Side-chain swaps in an antibody Fv against a cyanobacterial acyl carrier protein

The binder covered a largely helical surface of an acyl carrier protein from Cyanobacteriota, where exposed hydrophobic side chains lay among acidic and basic ones.

Target sequence: MNTFESIQNTIYDVILMVIPYIEPEELQEDTDIFSLGLDSVNAMRLILHLQTEFGIGFGTADINFENFKTIANIARTVEQKVMLEMVSV

Starting Fv: VH: EVKLVESGGGLVQPGGSLKLSCATSGFNVGDHKMYWVRQNSEKRLEWVAFIMDIGDRKFYADIVKGRFTISRDNAKNTLYLQMSRLKSEDTAMYYCTRYSRYSSSSSGRLVYRYDWGQGTLVTVSA VL: DIQMTQTTSSLSASLGDRVTISCRASQDIFDLLNWYQQKPDGTVKLLIFYASNLLSGVPSRFSGSGSGTDYSLTISNLEQEDIATYFCQQYVNKSATFGGGTKLEIL

Residues are numbered sequentially along each chain, not by an antibody scheme, and binder residues are marked heavy or light. At the start, the heavy chain covered target T10, D13, M17, E53 to G55, V82, E85 and M86. The light chain covered target M17, V18 and the helix bearing M44, R45, L48, H49 and T52.

All structures and outcomes came from computational prediction and its scoring of the interface, and none was confirmed by experiment. Each trial was built on and compared with the template, the best design up to that point.

Trial 1. Light L32F was predicted to bind much more weakly. In CDR-L1, the leucine had packed against target L48 and H49, whereas the phenylalanine lay against R45 and H49. Light Y91 lost its hydrogen bond to target H49, and light F49 and Y50 lost packing, although new hydrogen bonds formed elsewhere. The ring was probably too bulky for this site and disturbed its neighbours.

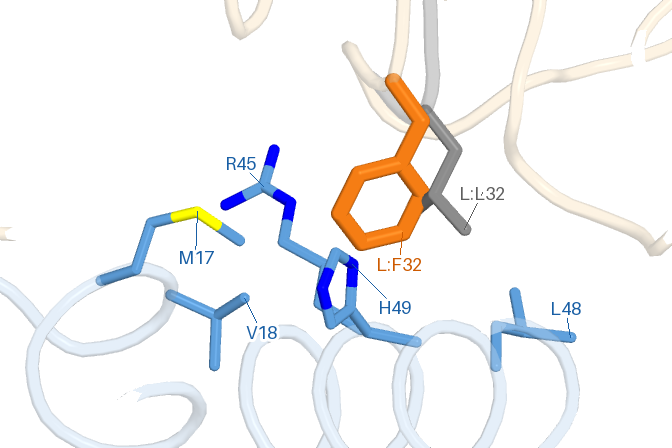
Light L32F near target R45, L48 and H49, with the old side chain in gray, the new one in orange and target residues in blue. Here and below, any dashes link polar atoms that lie close in one sampled model; the text counts only contacts that most of the models share.

Trial 2. Light L32F+S52D+N53D was far inferior by the score. The phenylalanine again traded target L48 for R45, and the same neighbouring contacts disappeared. CDR-L2 positions 52 and 53 made no stable contact before or after the swaps, so the aspartates found no partner that might have offset the ring.

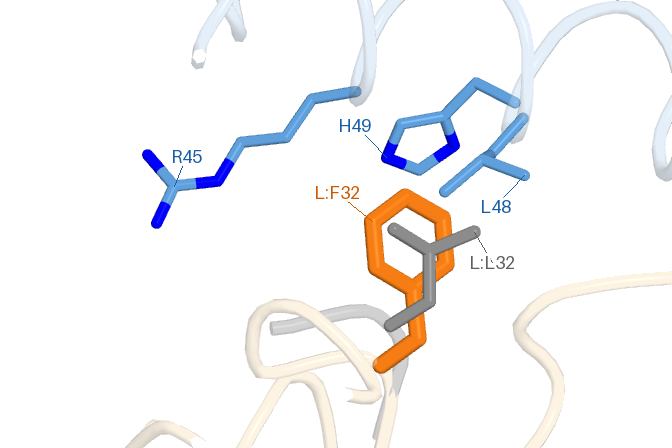
Light L32F with target R45, L48 and H49.

Trial 3. Heavy G55W+R57E+R101H gave much weaker predicted binding. The CDR-H2 tryptophan added packing against target I7, F54, V82 and M86, where glycine had only grazed M86. However, heavy R57 had paired with target E85 and hydrogen-bonded to the backbone of F54 and G55, and glutamate replaced all this with a like charge near E85. In CDR-H3, histidine kept a hydrogen bond to target E53 but lost the arginine's salt bridges to D13 and E53. Removing positive charge from an acidic surface plausibly outweighed the added packing.

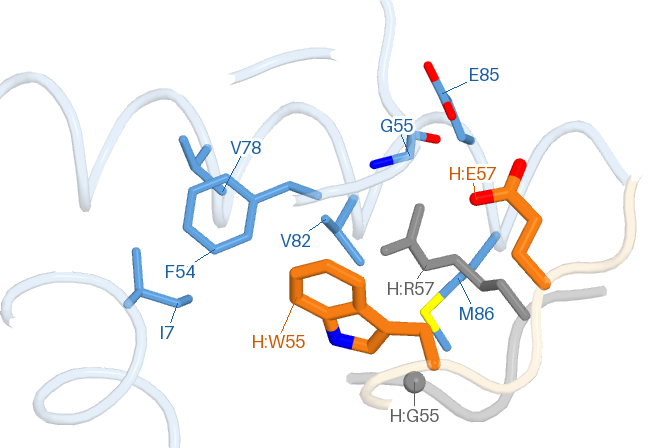
Heavy R57E and G55W with target I7, F54, G55, V82, E85 and M86.

Trial 4. With light F30E+V92N, the design was far inferior by the score. Light F30 in CDR-L1 had rested on target M44 and L48, and light V92 in CDR-L3 on L48. The variant could not be placed reliably, so its contacts were unknown. Two polar side chains were probably poor cover for this hydrophobic patch.

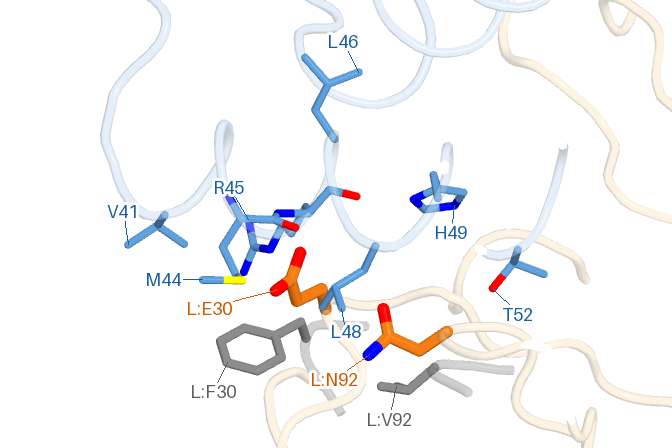
Light F30E and V92N, laid onto the template's pose, near target M44, R45, L48 and T52.

Trial 5. Heavy K33L+L110Y with light Y91E was predicted to bind far more weakly. Heavy K33 in CDR-H1 had formed a salt bridge with target E53, heavy L110 had packed on D13 and M17, and light Y91 had hydrogen-bonded to H49 and T52. No dependable binding mode emerged. Losing a positive charge at target E53 while adding a negative one nearby may have contributed, but the swaps were not tested separately.

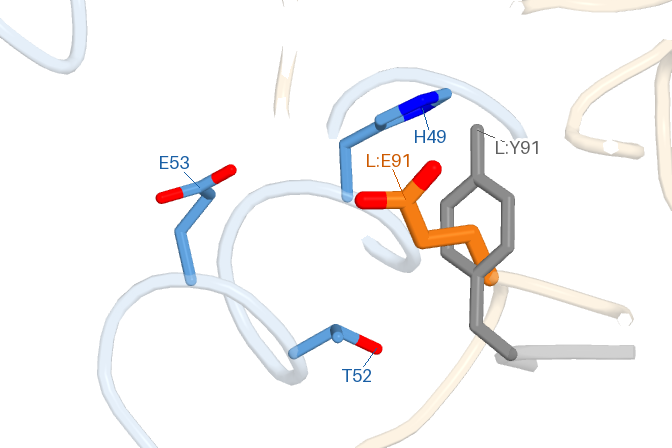
Light Y91E, laid onto the template's pose, near target H49, T52 and E53.

Trial 6. Light D31E was superior by the score and became the template. Both aspartate and glutamate at this CDR-L1 position formed a salt bridge with target R45, so the contacts alone did not explain the gain. The extra methylene may have let the carboxylate meet the arginine with better geometry.

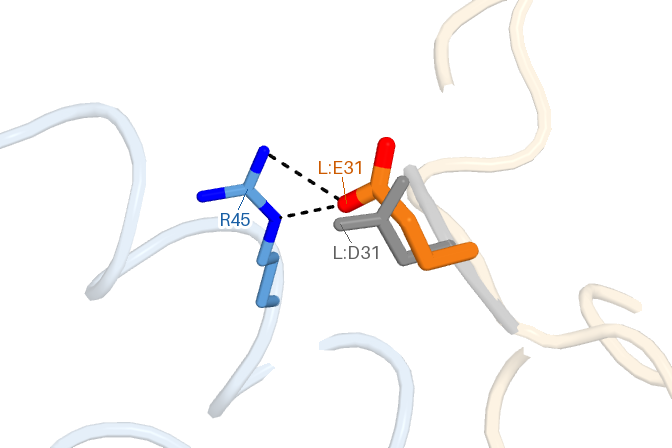
Light D31E with target R45.

Trial 7. Heavy R109N+Y112Q with light Y91H proved far inferior by the score. Heavy R109 had reached from CDR-H3 to the backbone of target L16 and P20, and the shorter asparagine made no lasting contact. Glutamine at heavy 112 gave up the packing on target M17 and only brushed H49. Histidine at light 91 kept the backbone hydrogen bond to target T52 but lost the bond to H49. Each swap removed contacts, so none could be singled out.

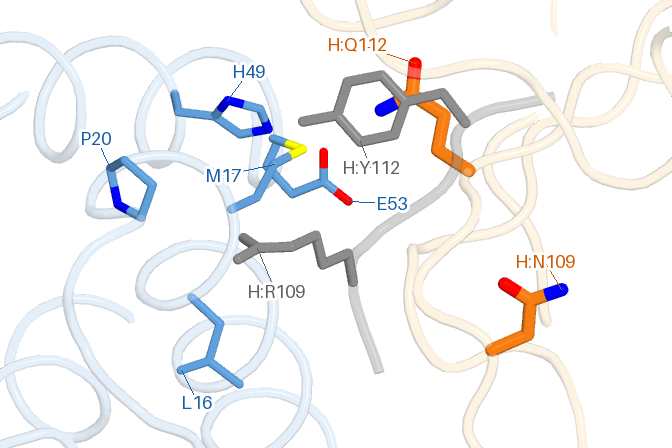
Heavy Y112Q and R109N with target L16, M17, P20, H49 and E53.

Trial 8. Heavy S103R+Y112M was predicted to bind more tightly, and both CDR-H3 swaps joined light D31E in the template. The serine had hardly reached target D13, whereas the arginine formed a salt bridge with it and packed against Y12. Methionine preserved the tyrosine's packing on target M17, which glutamine had not, suggesting that this site needed hydrophobic surface but not necessarily a ring. The new charge pair was a plausible source of the gain, although it was not isolated.

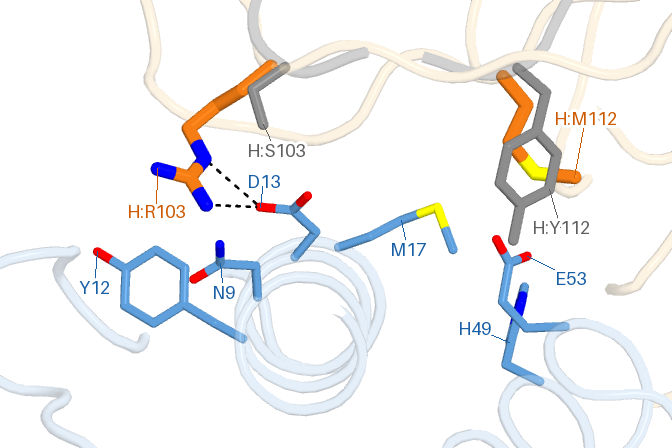
Heavy Y112M and S103R with target Y12, D13 and M17.

Trial 9. For heavy F59W with light F30K, predicted binding was much weaker. Heavy F59 in CDR-H2 had lain against target G55, and light F30 against M44, R45 and L48. The model found no convincing placement for the variant. Lysine would have brought a positive charge near target R45 while removing aromatic cover, and the larger tryptophan may also have fitted poorly.

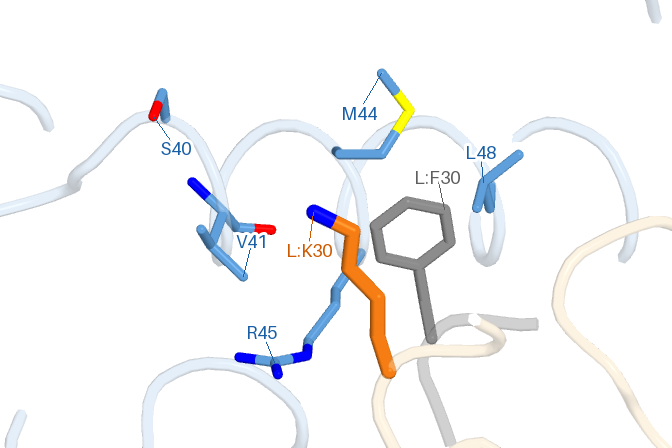
Light F30K, laid onto the template's pose, near target M44, R45 and L48.

Trial 10. Light E31K was far inferior by the score. The glutamate's salt bridge with target R45 vanished, and the lysine found no steady partner. The binder also shifted: heavy I54 gained contact with target N2, but heavy R57 lost V82 and E85, and light Y50 lost H49. Together with trial 6, this single swap indicated that a negative charge opposite target R45 helped to hold the whole Fv in position.

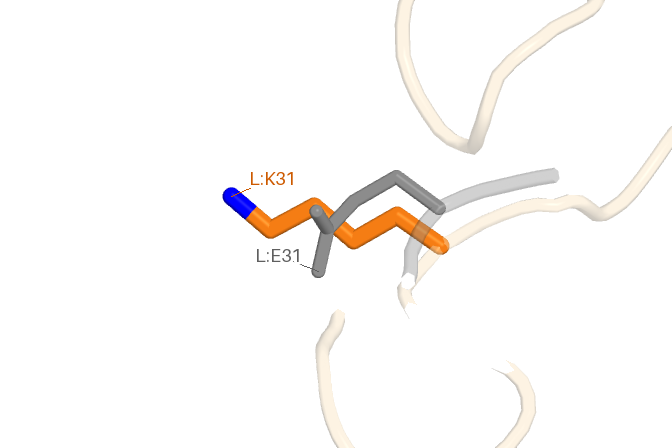
Light E31K, with the old binder laid onto the new pose and no target residue close enough to be drawn.

Trial 11. Heavy G30S left predicted binding essentially unchanged and was not kept. Neither residue at this CDR-H1 position touched the target consistently, so the added hydroxyl apparently had little to act on.

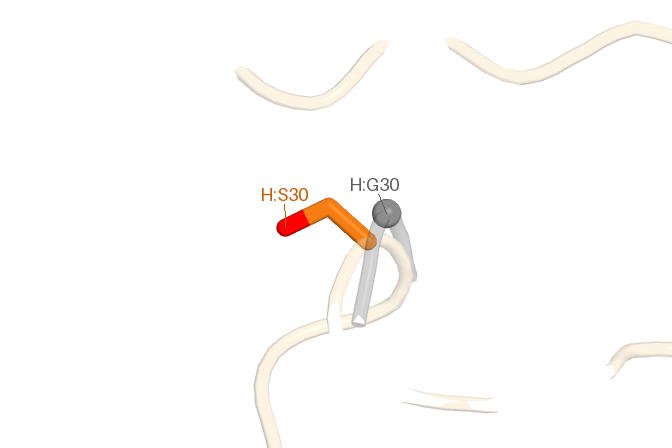
Heavy G30S, with no target residue close enough to be drawn.

Trial 12. Heavy M52N with light Y50Q was predicted to bind far more weakly. Heavy M52 in CDR-H2 had packed on target F54 and G55, and light Y50 in CDR-L2 on M17 and H49. The variant's position on the target was too uncertain to assign contacts. Polar amides probably could not replace the nonpolar surface lost from both chains at once.

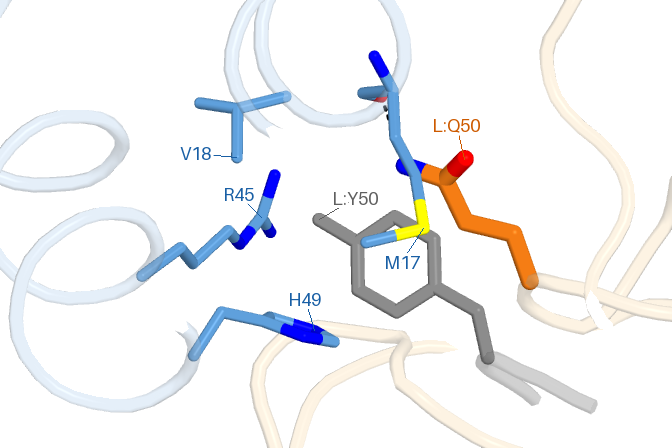
Light Y50Q with target M17, V18, R45 and H49.

Trial 13. Light L55E was about level with the template by the score and was not carried forward. This CDR-L2 position had no persistent target contact with either side chain. A salt bridge appeared between heavy R109 and target E23, but brought no evident benefit.

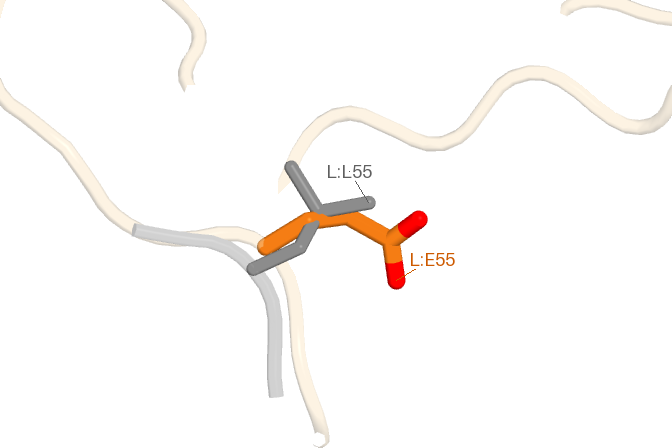
Light L55E, with no target residue near enough to be shown.

Trial 14. Heavy R101K with light F30L was far inferior by the score. Although lysine kept the charge, it lost the arginine's salt bridges to target D13 and E53 and its hydrogen bond to T10. The broad guanidinium group was probably needed to span these partners, which histidine had also failed to do. Leucine at light 30 still packed on target M44 and made a backbone hydrogen bond with R45, but no longer covered L48. Either conservative swap could have caused the decline.

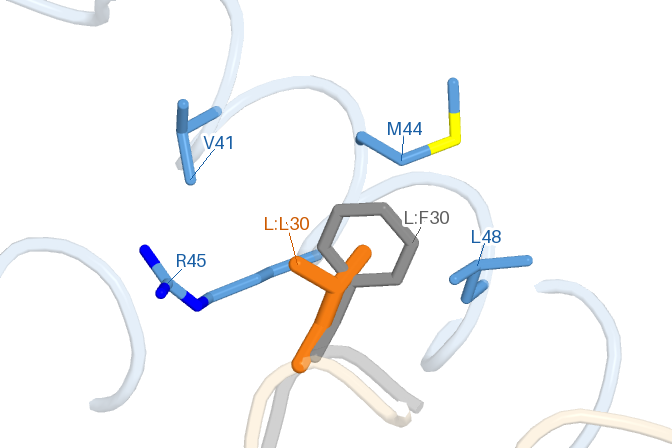
Light F30L with target M44, R45 and L48.

Trial 15. Heavy F59K+L110P with light L32I was predicted to bind more tightly and became the template. Lysine replaced the ring's packing on target G55 with a hydrogen bond to its backbone and a salt bridge to E85. Proline in CDR-H3 kept target D13 and M17 and added L16. Isoleucine, the same size as leucine, retained target L48 and H49, unlike phenylalanine. Heavy R103 also gained packing on target D13, and heavy R109 paired with E23. The gain could not be assigned to any one swap.

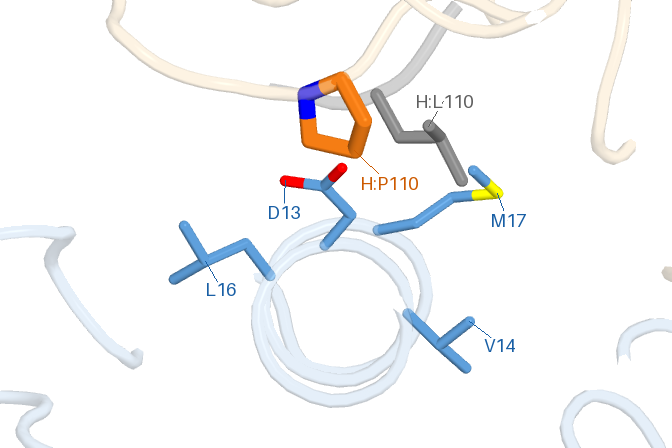
Heavy L110P with target D13, V14, L16 and M17.

The best design overall carried heavy F59K+S103R+L110P+Y112M and light D31E+L32I. It was far superior to the start by the score, and its interface was predicted with confidence.

Final Fv: VH: EVKLVESGGGLVQPGGSLKLSCATSGFNVGDHKMYWVRQNSEKRLEWVAFIMDIGDRKKYADIVKGRFTISRDNAKNTLYLQMSRLKSEDTAMYYCTRYSRYRSSSSGRPVMRYDWGQGTLVTVSA VL: DIQMTQTTSSLSASLGDRVTISCRASQDIFEILNWYQQKPDGTVKLLIFYASNLLSGVPSRFSGSGSGTDYSLTISNLEQEDIATYFCQQYVNKSATFGGGTKLEIL

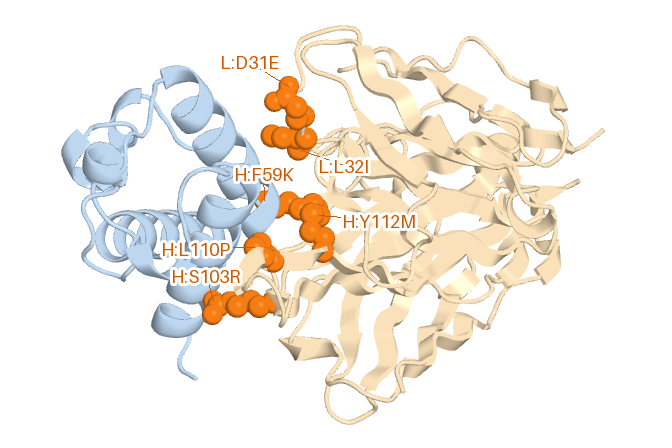
The final complex, with the target in pale blue, the binder in pale orange and the side chains that differ from the start as orange spheres.

The predictions favored positive charge on the heavy chain, facing the target's acidic residues: R101 across D13 and E53, R103 at D13, and R57 and K59 at E85. Heavy K33, Y99 and R109 added hydrogen bonds around target E53 and the L16 to I22 stretch. Opposite target R45, light 31 was best served by an acid, with glutamate ahead of aspartate.

Between these charges, the predictions favored nonpolar cover: heavy P110 and M112 with light Y50 on target M17, heavy M52 on F54, and light F30 and V92 on the M44 and L48 patch. Target H49 suited a leucine-sized aliphatic residue at light 32 and a hydrogen-bonding tyrosine at light 91. Single swaps argued most directly against phenylalanine at light 32 and lysine at light 31. Combined swaps also argued, less specifically, against replacing the interface arginines or putting polar side chains on the hydrophobic patches.